# Editing a nanobody against Csx16

The target is the CRISPR-associated protein Csx16 from Thiomicrospira.

Target sequence: MSTYVVTRHKGALDWLTQEGFLFDAHIAHLDISSLVAGDVVVGNLPIPMVAELTNKQVRYWHLAFDVPFELRGQELTAAQLRTLGISLKSYCVTEVLNQ

Starting nanobody: QVQLQESGGGLVQAGGSLTLSCAVSGLTISRYAMGWFRQAPGKEREFVAAINHRIDVTYYTDSVKGRFTISRDNAKNTVFLQMNSLKPEDTAVYYCAAITRGSSNPSSRVSLVGYWGQGTQVTVSS

Folding the sequences together gives this model.
Amino acid sequence: MSTYVVTRHKGALDWLTQEGFLFDAHIAHLDISSLVAGDVVVGNLPIPMVAELTNKQVRYWHLAFDVPFELRGQELTAAQLRTLGISLKSYCVTEVLNQ
Amino acid sequence: QVQLQESGGGLVQAGGSLTLSCAVSGLTISRYAMGWFRQAPGKEREFVAAINHRIDVTYYTDSVKGRFTISRDNAKNTVFLQMNSLKPEDTAVYYCAAITRGSSNPSSRVSLVGYWGQGTQVTVSS
Repeated sequence: MSTYVVTRHKGALDWLTQEGFLFDAHIAHLDISSLVAGDVVVGNLPIPMVAELTNKQVRYWHLAFDVPFELRGQELTAAQLRTLGISLKSYCVTEVLNQ
Repeated sequence: QVQLQESGGGLVQAGGSLTLSCAVSGLTISRYAMGWFRQAPGKEREFVAAINHRIDVTYYTDSVKGRFTISRDNAKNTVFLQMNSLKPEDTAVYYCAAITRGSSNPSSRVSLVGYWGQGTQVTVSS
């Protein structure tokens, strides 16, 4: 079982580091074909990719945060994201198939 | 004051089991990643297991995967390490730890610890 962080948000990565979050790699591009059941992905993936993770029994934790209008254009630090309520939320996604 | 007090160590035959406990005072364990480290005679302290503070994700060094299970009881402010199928090479002093910084580098995980327990001896005889 391995845990991968897939995010481009430096403040979110800093937040994970400050929270004592341990992971095996921070990666820019996820290769889903290399993942196995029981692996964990933390990040901000598109819904179709999360559905692929669910099909492979890979666990997904979403980095949830919003950038308010008054903070637009500002570099958000981990402290700012914490104030804005950054959190980790677990999701499973199933594609609905029409037959 | 922050105190991490380990218990449950002892002498056990190979193949046996032990449960280590870590009673914590002076901090709330639900706000920290909590872990276990160990130090064998003549060796550096090494990472064994950790549990994240906001999610149910656990981490193990390769040599203990499938044999050891970390858990915690936030209401009792206590961390546990269930050790099954013990081997002589598991002989070490085991330390409870509060991990105050995250990292992807397993070899530097000792430097991420902000608070250590006093340690409890585990001895596995053949």

All structures and binding effects here are computed estimates that experiments would have to confirm.

## CDR2 and the surface around target Thr3 and Leu22

Step 1 changes binder Val57 to Asn and Tyr59 to Trp, both in CDR2 (numbered sequentially, not by an antibody scheme). Val57 rests on target Val40, while Tyr59 lies against target Thr3 and Leu22 and hydrogen-bonds to the Leu22 backbone. Relative to the starting design, this variant is predicted to bind better, so it becomes the current lead.

Asn57 now hydrogen-bonds to target Thr3. Trp59 spreads across target Leu22, Phe23 and Asp24 and hydrogen-bonds to Asp24. A polar partner for the threonine and a broader ring could both help, but this step cannot divide the credit.

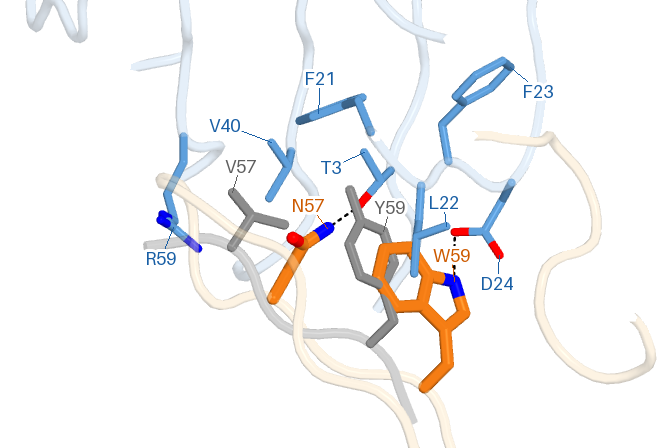
Binder Val57 to Asn and Tyr59 to Trp near target Thr3, Leu22, Phe23 and Asp24, with old side chains gray, new ones orange and target residues blue. Each close-up shows one of several predicted models, with close polar atoms joined by dashes; some don't hold up in repeat predictions, and the text doesn't count them.

Step 2 changes binder Ile55 to Asp. The isoleucine sits against target Phe21, Val40 and Trp61, with a backbone hydrogen bond to target Arg59. Applied to the current lead, the edit is predicted to disfavor binding and is dropped. Asp55 keeps those contacts and adds a hydrogen bond to target Thr3. The likely cost is placing a charge among hydrophobic side chains, which the extra bond may not repay.

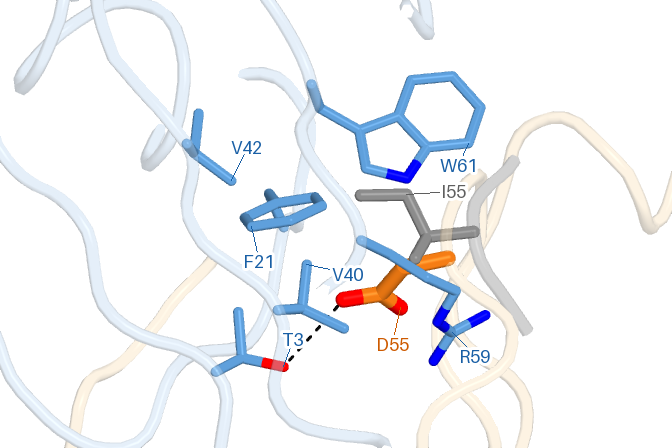
Binder Ile55 to Asp beside target Thr3, Phe21, Val40 and Trp61.

Step 3 changes binder Trp59 to Tyr, replacing the ring that spans target Leu22, Phe23 and Asp24. Versus the current lead, this variant is modelled as the weaker binder, so Trp59 stays. Tyrosine hydrogen-bonds to both target Asp24 and the Leu22 backbone but does not reach Phe23. With position 59 now tested alone, the wider indole surface seems to be worth more than an additional hydrogen bond.

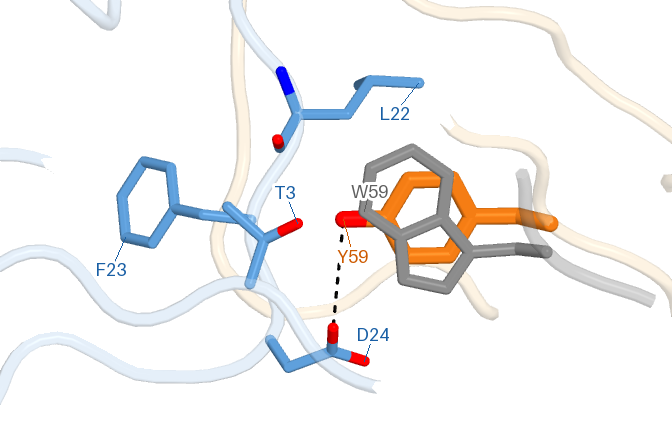
Binder Trp59 to Tyr beside target Thr3, Leu22, Phe23 and Asp24.

Step 4 changes binder Asn52 to Arg and, in CDR3, Ser104 to Asp. Asn52 touches target Phe21 and Leu22 and hydrogen-bonds to the Leu22 backbone, and Ser104 meets target Phe23. The edits are expected to leave the nanobody far less able to bind, and neither is kept. No reliable bound arrangement emerges, so there are no new contacts to read. Both edits bring charge to hydrophobic residues and arginine adds bulk, so either could be responsible.

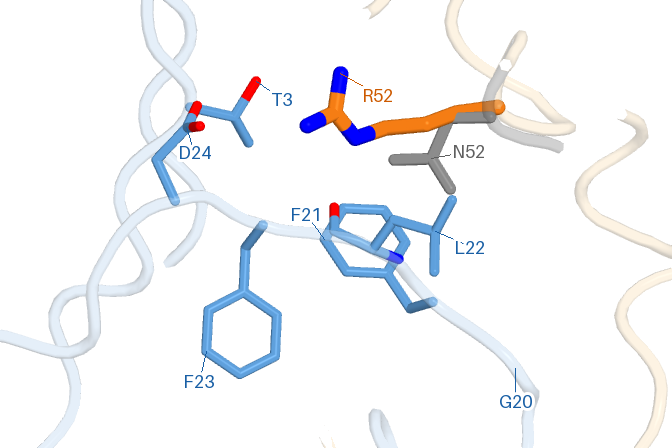
Binder Asn52 to Arg, laid onto the earlier design's pose, near target Phe21, Leu22 and Phe23.

Step 5 changes binder Asn57 to Phe, replacing the hydrogen-bond partner of target Thr3. The computed result is a large loss of binding relative to the current lead, so Asn57 stays. This variant cannot be placed on the target with confidence. A phenyl ring cannot reproduce the amide's hydrogen bond and may also be too large for the site.

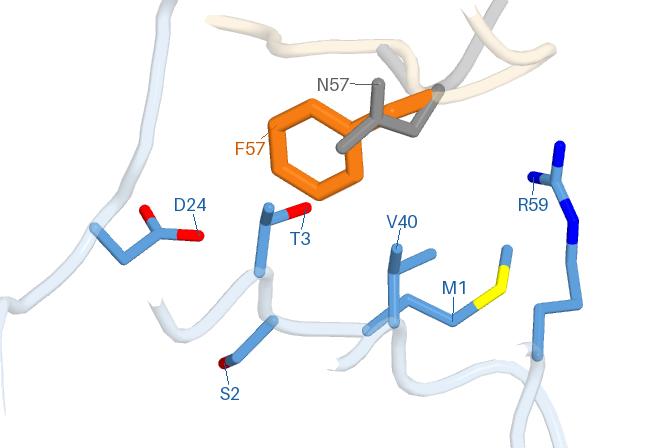
Binder Asn57 to Phe, laid onto the earlier design's pose, near target Thr3, Val40 and Arg59.

## CDR3 and CDR2 along target Thr17 to Asp24

Step 6 changes binder Asn57 to Val and Pro106 to Arg. Asn57 bonds to target Thr3, and Pro106, in CDR3, leans on target Leu22. Relative to the current lead, this variant is predicted to bind worse and is set aside. Arg106 forms a salt bridge with target Asp24 and Val57 returns to target Val40, while binder Trp59 loses its packing against target Phe23 and Asp24. The salt bridge apparently cannot offset this and the missing Thr3 bond, though neither edit is isolated.

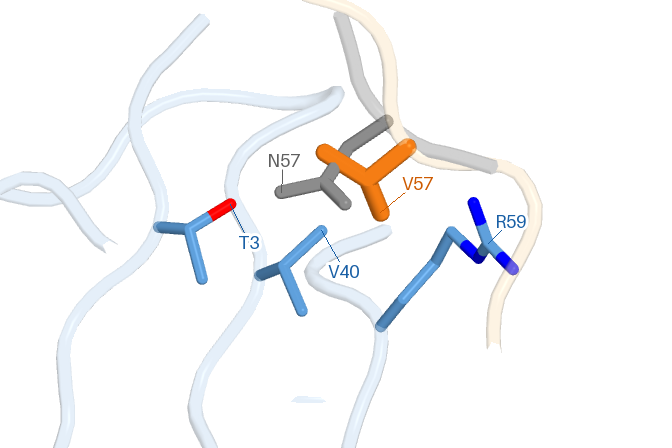
Binder Asn57 to Val beside target Thr3, Val40 and Arg59.

Step 7 changes binder Gly102 to His in CDR3, where the glycine shares a backbone hydrogen bond with target Thr17. Applied to the current lead, the edit is modelled as roughly neutral and is not carried forward. His102 lies against Thr17 without that bond, and binder Ser103 loses its backbone bonds to target Phe21 and Phe23. The new packing may compensate, but the contacts do not clearly explain the tie.

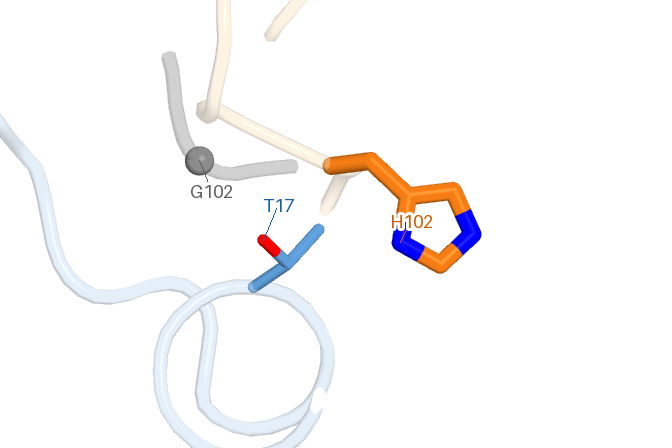
Binder Gly102 to His beside target Thr17, with the old binder laid onto the new pose.

Step 8 changes binder Asn52 to Asp and Ser103 to His. Asn52 bonds to the backbone of target Leu22, and the Ser103 backbone pairs with those of target Phe21 and Phe23. Versus the current lead, this variant is expected to be a much weaker binder and is discarded. Its bound position is too uncertain to interpret. Aspartate lacks asparagine's side-chain hydrogen-bond donor, and histidine could crowd the closely paired backbones, but the two effects cannot be separated.

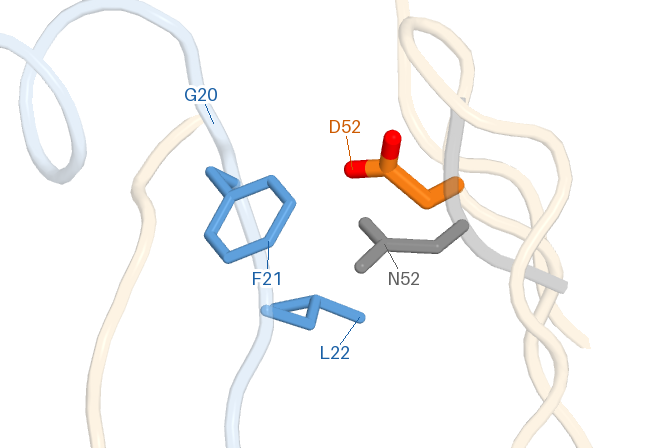
Binder Asn52 to Asp near target Gly20, Phe21 and Leu22.

Step 9 changes binder Arg109 to Trp, at a CDR3 position with no consistent hold on the target. The edit is predicted to leave the nanobody better able to bind, and it joins the current lead. Trp109 settles against target Leu22, while binder Pro106 gives up its contact there. Covering the leucine with a large aromatic face plausibly explains the gain, even though binder Ser103 loses its backbone bond to target Phe21.

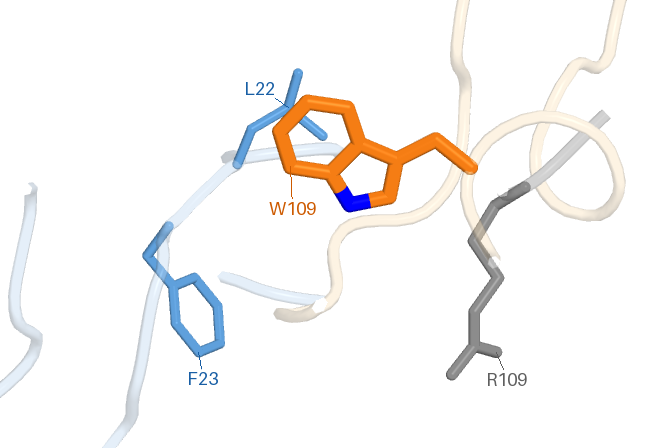
Binder Arg109 to Trp beside target Leu22 and Phe23.

## Around target Phe21, Val40 and Trp61

Step 10 changes binder Ile55 to Leu and Gly102 to Ala. Ile55 now touches target Phe21 and Trp61, and Gly102 bonds to the target Thr17 backbone. The modelled result is a loss of binding relative to the current lead, and both edits are dropped. Leu55 touches the same residues, and Ala102 keeps the bond while adding contact with target Gly20 and Phe21. Binder His53 shifts its packing from target Glu19 to Phe21. A subtle mismatch in shape is possible, but these contacts give no clear cause.

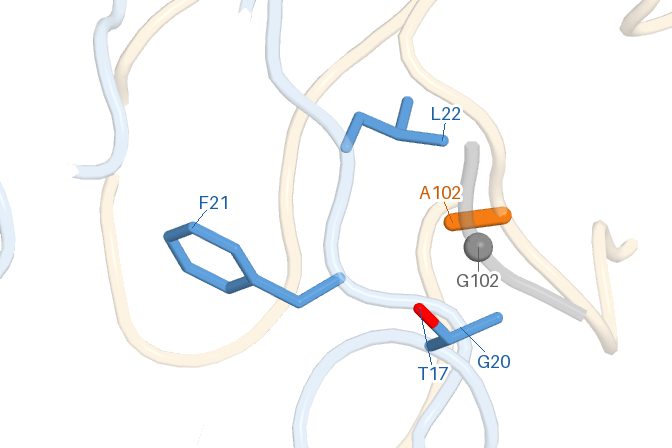
Binder Gly102 to Ala beside target Thr17, Gly20 and Phe21.

Step 11 changes binder Asn57 to Ile, at the position that hydrogen-bonds to target Thr3. Relative to the current lead, this variant is predicted to bind far worse, so Asn57 remains. Ile57 trades the bond for contact with target Val40, and binder Trp59 loses its packing on target Phe23 and Asp24, as in step 6. This suggests that asparagine both satisfies Thr3 and helps seat the nearby tryptophan.

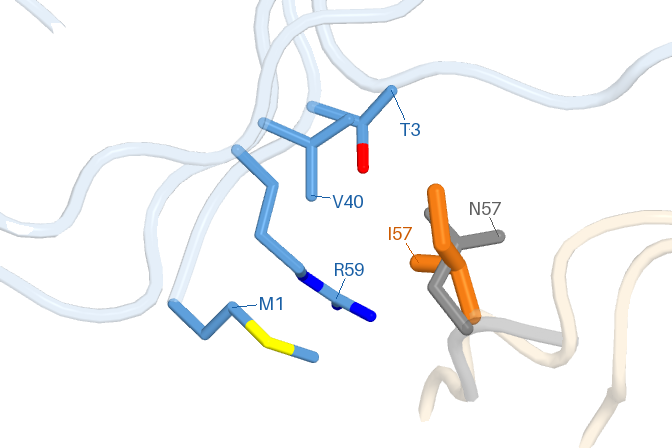
Binder Asn57 to Ile beside target Thr3, Val40 and Arg59.

Step 12 changes binder Ile55 to Val and, in CDR3, Arg101 to Lys. Ile55 rests on target Phe21 and Trp61, whereas Arg101 only grazes target Thr17, Gly20 and Leu22. Applied to the current lead, the pair is computed to disfavor binding and is not kept. Lys101 stays just as peripheral. Val55 retains both aromatic contacts and adds target Val40 and a backbone bond to target Arg59. Valine may fill the space less well, but the contacts neither explain the loss nor assign it to one edit.

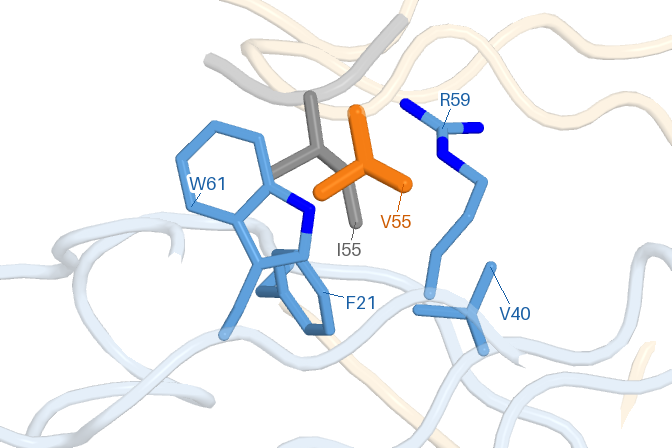
Binder Ile55 to Val beside target Phe21, Val40, Arg59 and Trp61.

Step 13 changes binder His53 to Tyr in CDR2. The histidine lies against target Glu19 and hydrogen-bonds to its backbone. Versus the current lead, this variant is predicted to be the stronger binder, and it takes over. Tyr53 still touches and hydrogen-bonds to Glu19 but also reaches target Phe21, and binder Arg54 gains contact with target Leu88. The larger ring with its polar tip seems suited to a spot where acidic and aromatic residues meet.

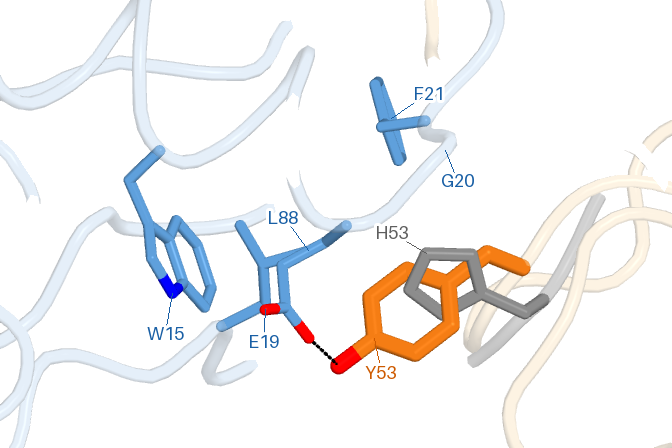
Binder His53 to Tyr beside target Glu19, Phe21 and Leu88.

## CDR3 near target Thr17 and Phe23

Step 14 changes binder Gly102 to Gln, at the backbone bond with target Thr17. The edit is expected to leave the nanobody less able to bind, so glycine stays. Gln102 touches Thr17 without the bond, and target Phe23 loses its packing with binder Trp59 and Ser104 and its backbone bond to binder Ser103. A long side chain may displace the loop. Histidine causes similar losses in step 7 without a clear penalty, however, so that explanation is incomplete.

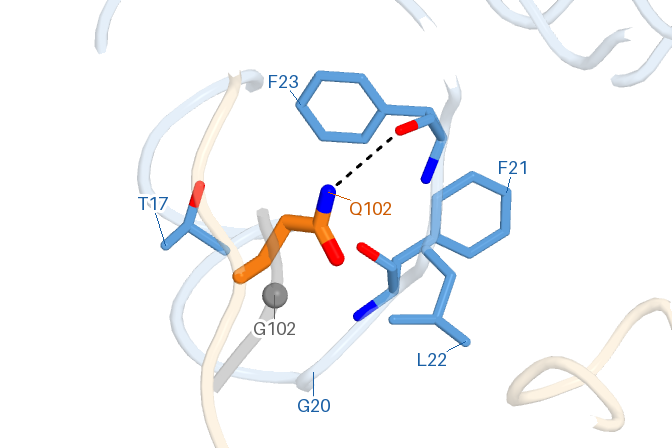
Binder Gly102 to Gln near target Thr17, Phe21 and Phe23.

Step 15 changes binder Pro106 to Leu, where the proline no longer makes lasting contact with the target. For predicted binding, the result is near parity with the current lead, which keeps its proline. Leucine does not engage the target either, which likely explains why the swap matters little.

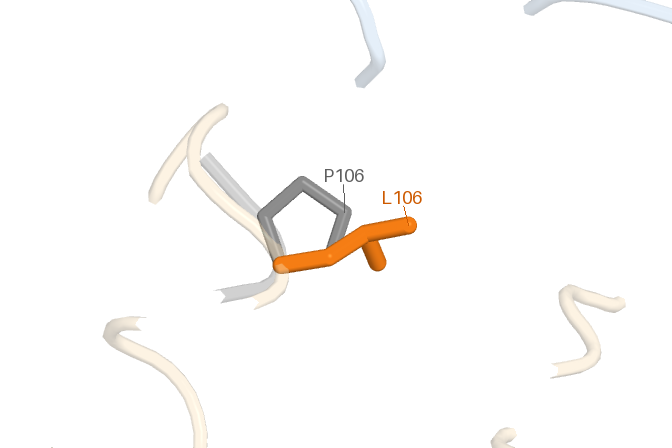
Binder Pro106 to Leu, with no target residue near enough to draw.

Step 16 changes binder Asn105 to Ser, at a position that just brushes target Phe23. Relative to the current lead, this variant is expected to bind about the same and is not adopted. Serine makes equally faint contact, so one small polar side chain seems to serve as well as the other.

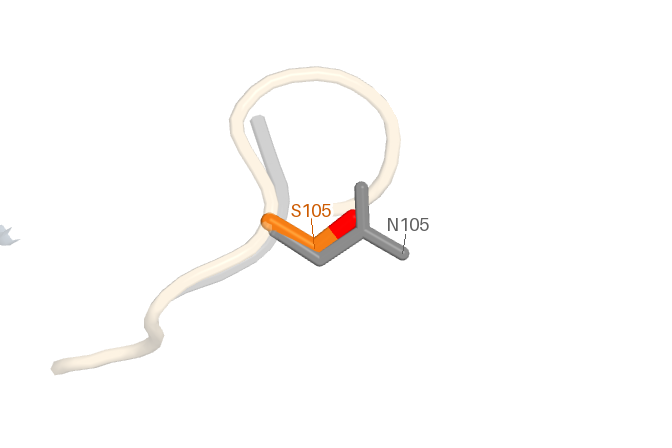
Binder Asn105 to Ser, with no target residue near enough to draw.

## The whole interface

The best design overall comes from step 13 and carries His53 to Tyr, Val57 to Asn, Tyr59 to Trp and Arg109 to Trp. It is predicted to bind far better than the starting nanobody, with moderate confidence in the modelled interface.

Final nanobody: QVQLQESGGGLVQAGGSLTLSCAVSGLTISRYAMGWFRQAPGKEREFVAAINYRIDNTWYTDSVKGRFTISRDNAKNTVFLQMNSLKPEDTAVYYCAAITRGSSNPSSWVSLVGYWGQGTQVTVSS

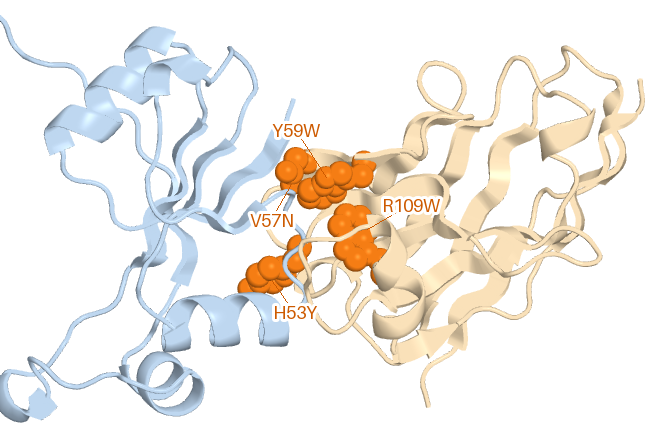
The final complex, with the target pale blue, the binder pale orange and side chains that differ from the start as orange spheres.

The predictions favor a binder that covers the hydrophobic target loop of Phe21, Leu22 and Phe23 and makes hydrogen bonds around its edges. On the binder, that means large aromatics at three positions: Tyr53 across target Glu19 and Phe21, Trp59 along target Leu22 to Asp24, and Trp109 on target Leu22. Binder position 57 favors a compact polar asparagine facing target Thr3, and nothing tried improves on hydrophobic Ile55 against target Phe21 and Trp61. Binder Asn52, Gly102 and Ser103 supply hydrogen bonds to the target backbone and appear best left small and uncharged, while positions 105 and 106 each tolerate an uncharged swap.

The predictions argue against hydrophobic side chains at binder position 57, a negative charge at 55, a smaller ring at 59 and glutamine at 102. Charge at 52 also looks risky, although it is only tested alongside other edits. An added hydrogen bond or salt bridge does not appear worth burying a charge or loosening the aromatic cover on the target loop.